# Mutational analysis of a minibinder against AGR131Wp

An isoleucine ringed by binder phenylalanines marked the modelled binding site on AGR131Wp from Eremothecium, a largely helical, hydrophobic surface with arginines at one end. Every structure below was computed, and each effect on binding rests on calculation rather than experiment.

Target sequence: MPGTVRLRAPAPKYPPRFSPRSPTPPHMDPPTALQYKLQLLLHINTLLIVRSAMMRPGHPQLDGLPPDQLEDLLRQYIRRVHSNLQCISAINQGNPRARPQIMDPPPLPPPLQHPQQDILPKLYVLLAKLFDVS

Starting binder: QNELSDIIKELAEIFSDAADTGDFEEFFEKLKKLLRKNAKKFAKILAEEEEGEEDDDDEKGIFSRQLLRFLVFIALVFEGDIDEAIEYLESL

This is the structural model for those sequences.
Amino acid sequence: MPGTVRLRAPAPKYPPRFSPRSPTPPHMDPPTALQYKLQLLLHINTLLIVRSAMMRPGHPQLDGLPPDQLEDLLRQYIRRVHSNLQCISAINQGNPRARPQIMDPPPLPPPLQHPQQDILPKLYVLLAKLFDVS
Amino acid sequence: QNELSDIIKELAEIFSDAADTGDFEEFFEKLKKLLRKNAKKFAKILAEEEEGEEDDDDEKGIFSRQLLRFLVFIALVFEGDIDEAIEYLESL
């Protein structure tokens, strides 16, 4: 028998909605582009935060990880949330040219490395495209 | 005027501190405390949106709604029920 499927974090019934209607049309006007940027940053942050919550010490799926590995994963996720929040704050305060400092995806935690194609790297590809055209 | 902007700045500071110190138990406690401290503000802003006209033509109103939904989602995640957090997002 193949190994049993490990207990994973509960699959959401619906993933958080990706709020921008479509990726990066070439002639999107500036107010619409800014709305898509905000929605994408918040969507990415939603996923980063859910995964950070699963990395808390004592979480059943991550028990047994070396403490240094867990700390490194959490730092990388938290730094990206912070980067996106700084960009969101700057946009909200009237800087439409703000960009996140970190635009590459974080690594997957070991229990989640292969459950399905990971959506987060795909969102980061969209992030780069959206901020490149504006 | 921008109460949500101030909350977002405090949130960013909590994340920055956690990345610098690595004290993630303090991080999770500060995060929960911030969200609980502001729960009445979130409820007030939601009530105003439900009573008032749609703010879809006002970019400031759209940003406020998106930020509020994000903050409520975080609160649900850290109150310990990811399924409830997802149900909240579905209701929007």

The 92-residue binder met this isoleucine, target I49, and its surroundings mainly through helices 1 to 3. Each mutant was compared with the baseline, the best design up to that point. All mutations were in the binder.

## L11W+A12Y+L67F

Binder L11 and A12, on helix 1, lay against target L85, while L67, on helix 3, met target L42. L11W+A12Y+L67F was expected to weaken binding greatly and was discarded. No reliable complex emerged, possibly because three larger aromatic side chains overcrowded a close fit.

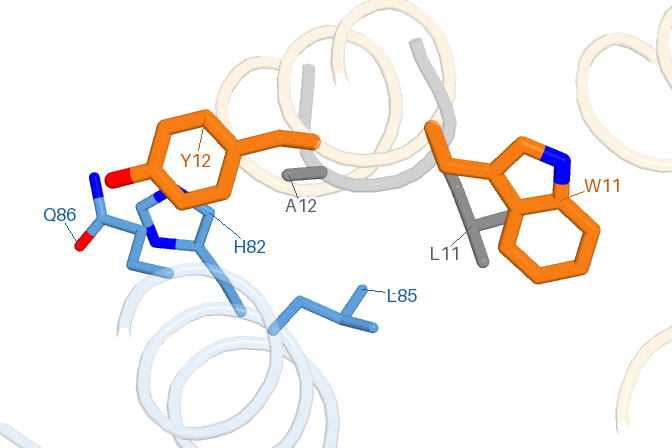
A12Y and L11W laid onto the earlier pose near target H82, L85 and Q86, with old side chains gray, new ones orange and target residues blue. Throughout, dashed lines are the polar contacts of just the one model drawn; the text follows the consensus of the predictions, so the two can differ.

## F70V

Binder F70, on helix 3, spanned target L42, N45, I49 and L85. Against the baseline, F70V likely lost heavily on predicted binding. The mutant could not be placed with confidence; valine was presumably too short to bridge the target helices as the ring had.

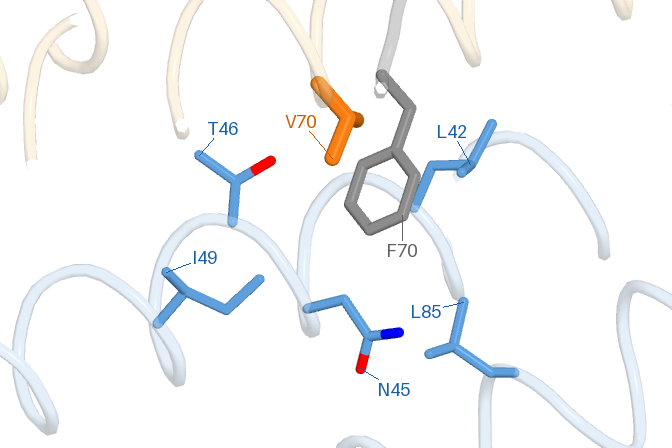
F70V among target L42, N45, T46, I49 and L85.

## A12G+F15M

Binder A12 touched target L85, and F15 nestled among target I49, I78, V81, H82 and L85. The binder bearing A12G+F15M was predicted to hold the target less well than the baseline. Its placement was uncertain. Glycine may have loosened helix 1, or methionine filled the ring's pocket poorly.

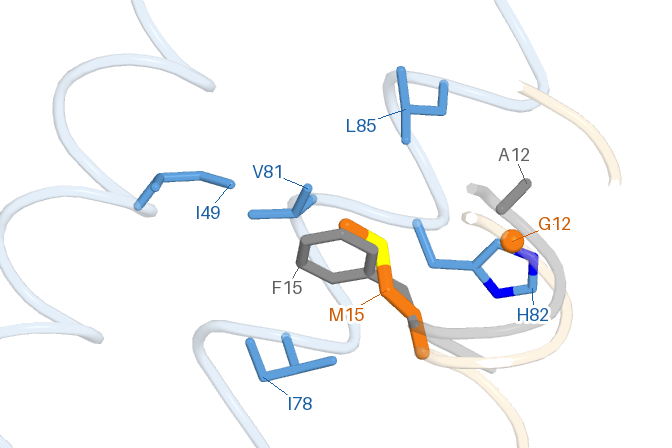
F15M and A12G beside target I49, I78, V81, H82 and L85.

## F73Y

Binder F73, on helix 3, rested on target T46 and V50. In the model, F73Y seemed to hurt binding. Tyrosine kept both partners, while contacts elsewhere rearranged and binder L67 left target L42. The added hydroxyl may have been costly to bury.

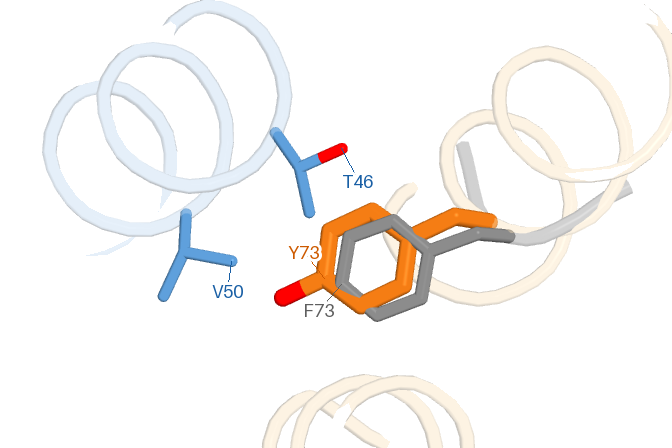
F73Y against target T46 and V50.

## L11F+L67F

Binder L11 and L67 contacted target L85 and L42, respectively. When modelled, L11F+L67F appeared to impair binding severely, leaving the starting design as baseline. No dependable arrangement was found, again suggesting too little room for a ring at one or both positions.

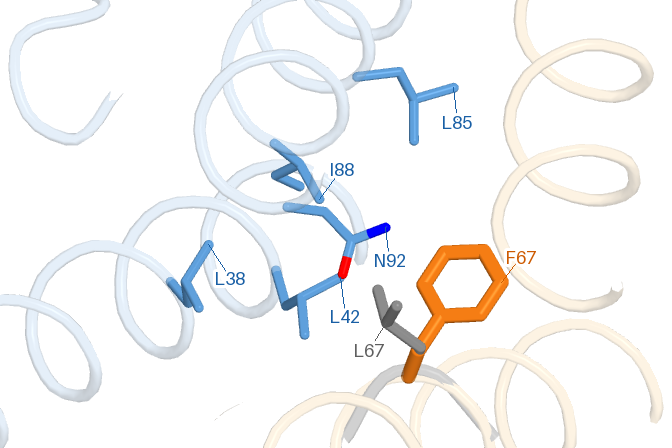
L67F near target L38, L42, L85, I88 and N92.

## A12T+K32E

Binder A12 touched target L85, whereas K32, on helix 2, had no stable partner. A12T+K32E was expected to improve binding greatly and became the baseline.

T12 stayed against target L85, E32 formed a salt bridge with target R56, and binder F28 gained target P57, although a few contacts elsewhere lapsed. Replacing a positive charge with a negative one near an arginine plausibly helped, but threonine's share could not be separated.

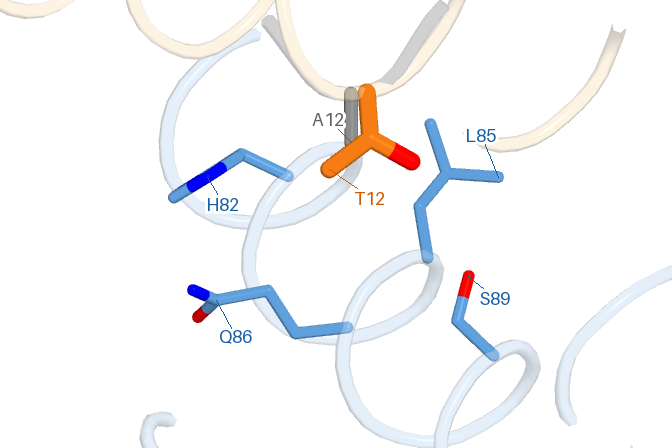
A12T beside target H82, L85, Q86 and S89.

## L11S+A19M+F27L

Binder L11 met target L85, A19 made a backbone hydrogen bond with target R75, and F27, on helix 2, covered target I78. L11S+A19M+F27L likely lost to the baseline by a wide margin in predicted binding. No trustworthy complex resulted; serine and leucine may have removed too much hydrophobic surface.

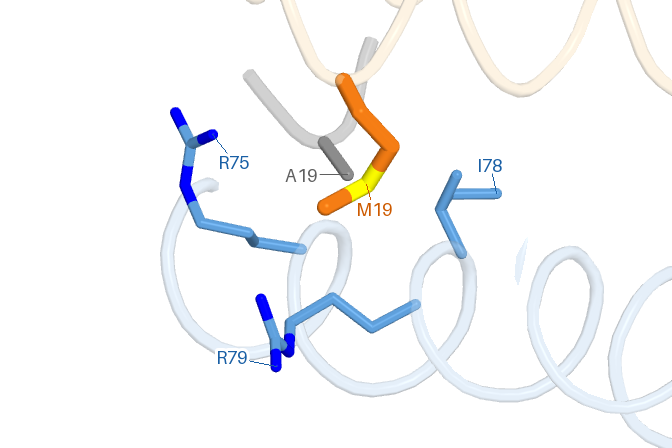
A19M near target R75, I78 and R79.

## F63R

Binder F63, on helix 3, now lay against target L38 and N92. The binder bearing F63R was predicted to grip the target better than the baseline and replaced it.

R63 retained target L38, and binder F70 gained target T46. Arginine's aliphatic stem could have preserved the packing while its charged tip faced water, suiting a partly exposed position.

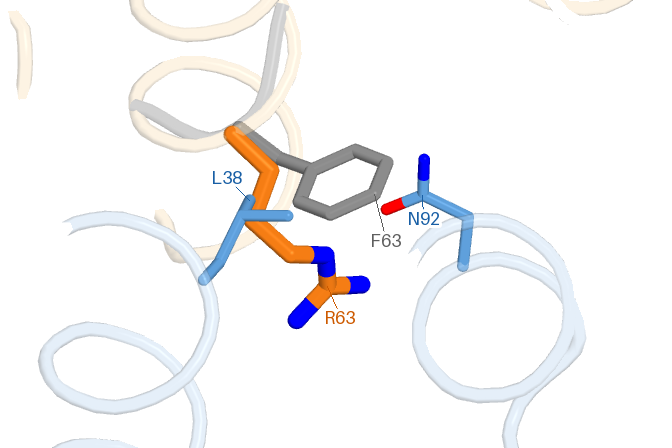
F63R near target L38 and N92, with the old binder laid onto the new pose.

## Q66R

Binder Q66, on helix 3, leaned on target L38. Q66R seemed to hurt computed binding and was dropped. Arginine instead hydrogen-bonded to target Q35 and touched target Q39, while binder F70 lost target T46. The new polar bond apparently did not repay the lost packing.

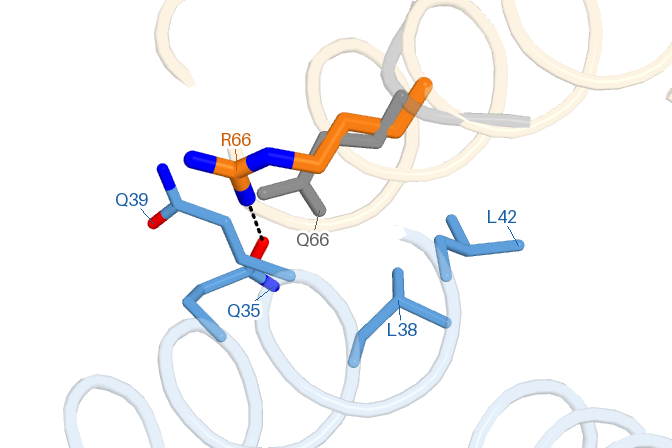
Q66R among target Q35, L38, Q39 and L42.

## L11V+Y88F+L92F

Binder L11 contacted target L85, Y88 on helix 4 lay on target A9 and P10, and the terminal L92 grazed target P15 and P16. As modelled, L11V+Y88F+L92F appeared to impair binding.

V11 scarcely reached target L85, F88 had no lasting partner, and F92 only brushed target R17. Binder F78 also lost target I49 and A53, so thinner packing was a likely cause.

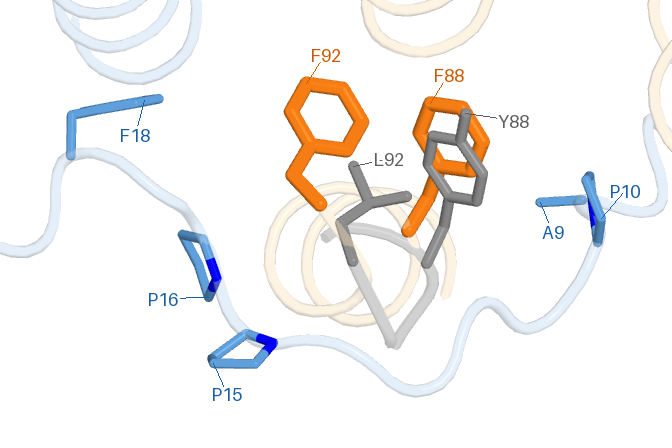
L92F and Y88F near target A9, P10, P15, P16 and F18.

## E50V+E53Q+F78Q

Binder E50, on helix 2, skimmed target A11, the loop residue E53 had no regular partner, and F78, on helix 3, covered target I49 and A53. E50V+E53Q+F78Q was expected to weaken binding sharply. The binder's position was unresolved, though a polar glutamine would plausibly suit that hydrophobic patch poorly.

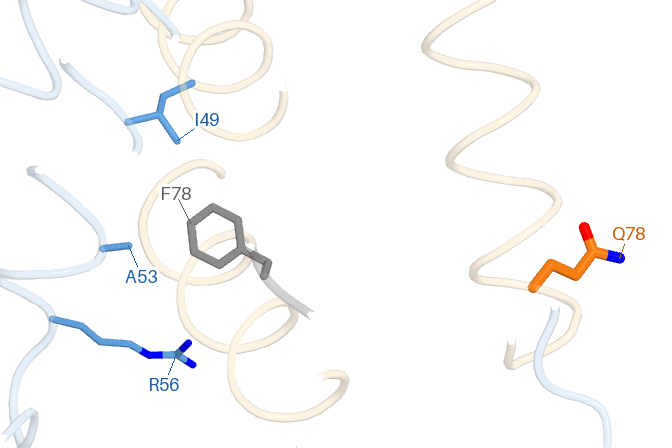
F78Q laid onto the earlier pose beside target I49, A53 and R56.

## S16G+I45L+V77L

Binder S16, on helix 1, touched target H82; I45, on helix 2, made no persistent contact; and V77, on helix 3, just reached target V50 and A53. Against the baseline, S16G+I45L+V77L likely won on predicted binding, and all three mutations were carried forward.

L77 settled onto target I49 and V50, G16 only grazed target H82, and L45 remained unengaged. Binder A19 gained target R79. Leucine's longer reach offered the simplest explanation, although it was never tested alone.

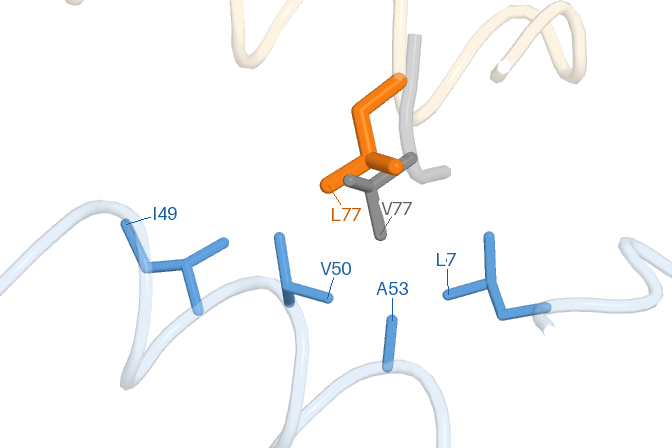
V77L beside target L7, I49, V50 and A53.

## A19I+F27S+F70Y

Binder A19 engaged target R75 and R79, F27 met target I78, and F70 covered target L42, N45 and I49. The binder bearing A19I+F27S+F70Y was predicted to adhere far less well than the baseline.

The binder shifted: I19 gained packing but lost the hydrogen bond, S27 disengaged, and Y70 lay on target L42 and T46. Disrupted aromatic packing probably outweighed the gains, which included a salt bridge from binder E25 to target R56.

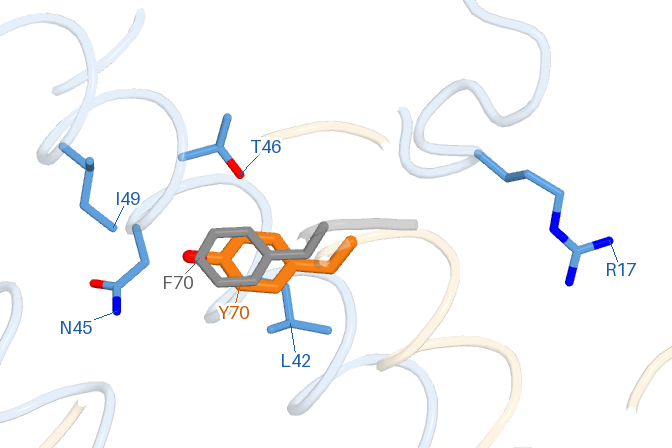
F70Y among target R17, L42, N45, T46 and I49.

## Q66R on the later baseline

Binder Q66 still rested on target L38. In this background, Q66R seemed not to matter for computed binding and was not kept. Arginine hydrogen-bonded to both target Q35 and Q39, perhaps just compensating for leaving the leucine.

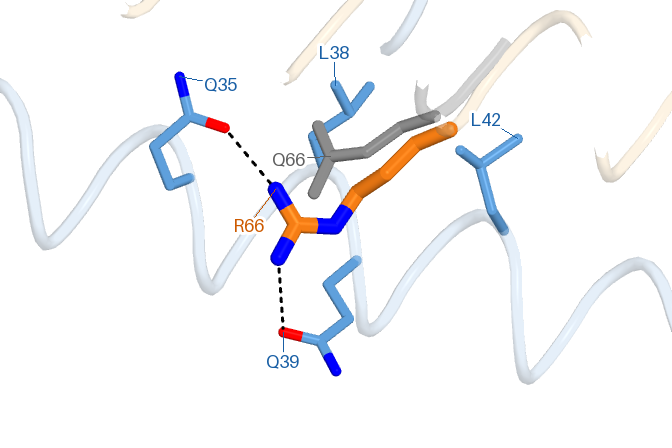
Q66R beside target Q35, L38, Q39 and L42.

## R69D

Binder R69, on helix 3, had no consistent target partner. Once modelled, R69D appeared to leave binding unaffected, and arginine was retained. Aspartate was equally unengaged, which probably explained why the charge reversal was tolerated.

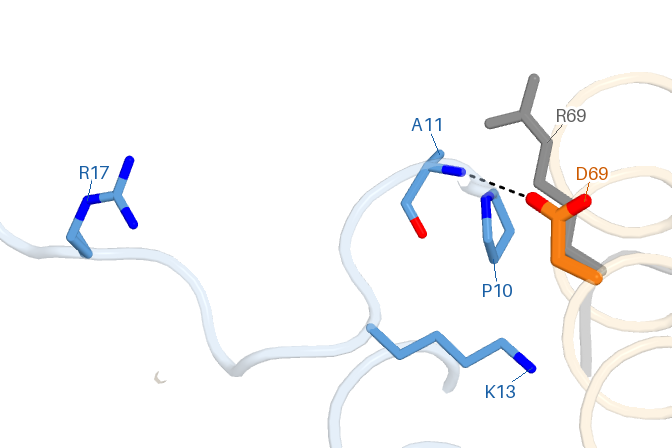
R69D near target P10, A11, K13 and R17.

## I8L

Binder I8, on helix 1, lightly touched target S89. I8L was expected to leave binding about as it was and was not adopted. Leucine packed against target I88 and S89, but binder L67 lost target L42, so the changes may have cancelled.

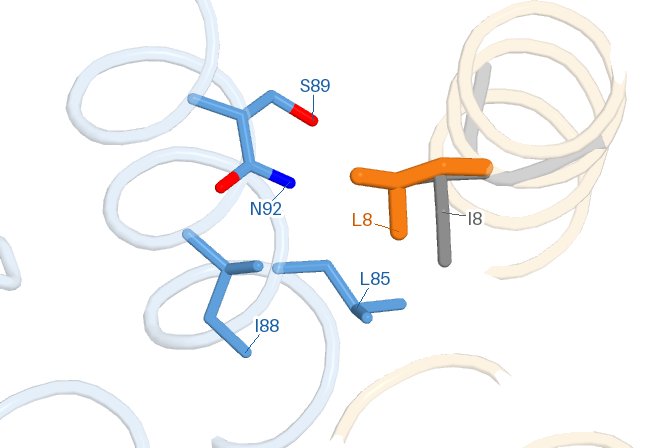
I8L beside target L85, I88, S89 and N92.

## T12N+F15M+E25L

Binder T12 met target L85, F15 occupied its pocket beside target I49, and E25, on helix 2, brushed target P57. Against the baseline, T12N+F15M+E25L likely lost badly on predicted binding.

N12 added a hydrogen bond to the backbone of target Q86 and L25 stayed marginal, but M15 no longer reached target I49. Both mutants containing F15M had now fared poorly, implicating the missing ring without isolating it.

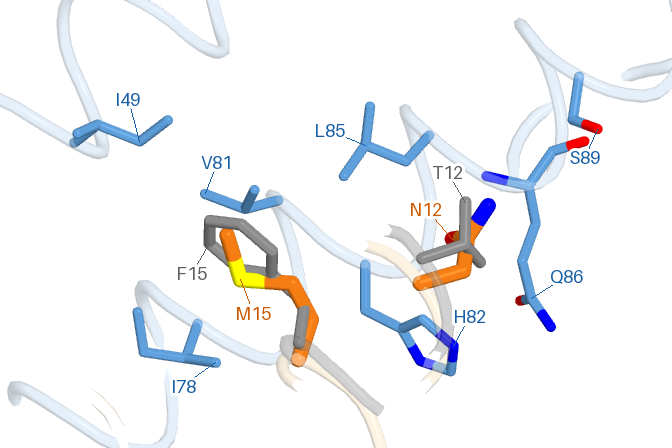
F15M and T12N among target I49, I78, V81, H82, L85 and Q86.

## F27M+F73Y

Binder F27 lay on target I78, and F73 on target T46 and V50. The binder bearing F27M+F73Y was predicted to stick less well than the baseline.

Both positions kept their partners, but the binder shifted, parting its A18 from target I78 and its F24 and F28 from target P57. Tyrosine probably contributed, given its predicted cost alone.

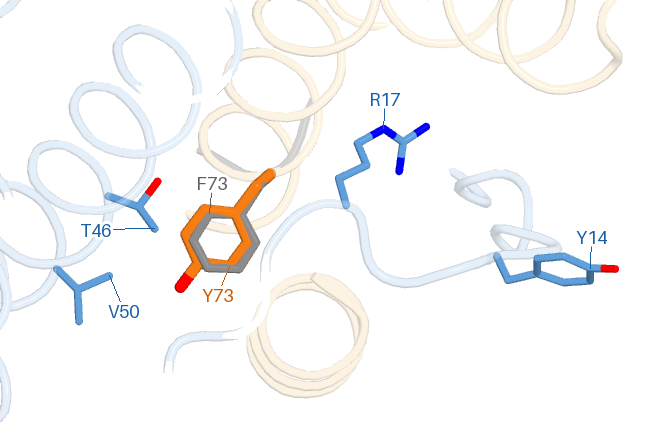
F73Y near target Y14, R17, T46 and V50.

## The resulting design and the target's preferences

The best design carried A12T+S16G+K32E+I45L+F63R+V77L. It was predicted to bind far better than the starting binder, with a confidently modelled interface.

Final binder: QNELSDIIKELTEIFGDAADTGDFEEFFEKLEKLLRKNAKKFAKLLAEEEEGEEDDDDEKGIRSRQLLRFLVFIALLFEGDIDEAIEYLESL

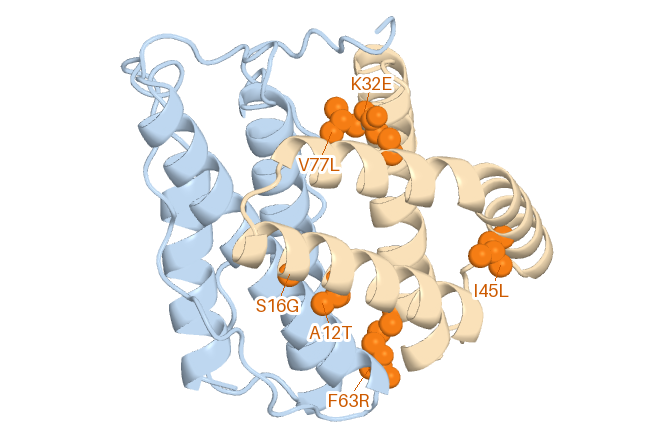
The whole final complex, with the target pale blue, the binder pale orange and side chains that differ from the start as orange spheres.

The predictions favored a hydrophobic core around target I49, built from binder F15, F70, I74, L77 and F78. Flanking it, binder F73 covered target T46 and V50, and binder F24 and F27 covered target I78. Single mutations supported phenylalanine at binder positions 70 and 73; support at 15, 27 and 78 came only from combinations. Beside target L85, the favored binder had leucine at 11 and a compact threonine at 12.

At the margins, the predictions favored arginine at binder position 63 and, jointly with T12, a glutamate at 32 facing target R56. They disfavored shrinking the core rings or making them more polar, as well as combinations placing aromatics at binder positions 11, 12 and 67. New hydrogen bonds obtained at the expense of existing packing brought no predicted gain.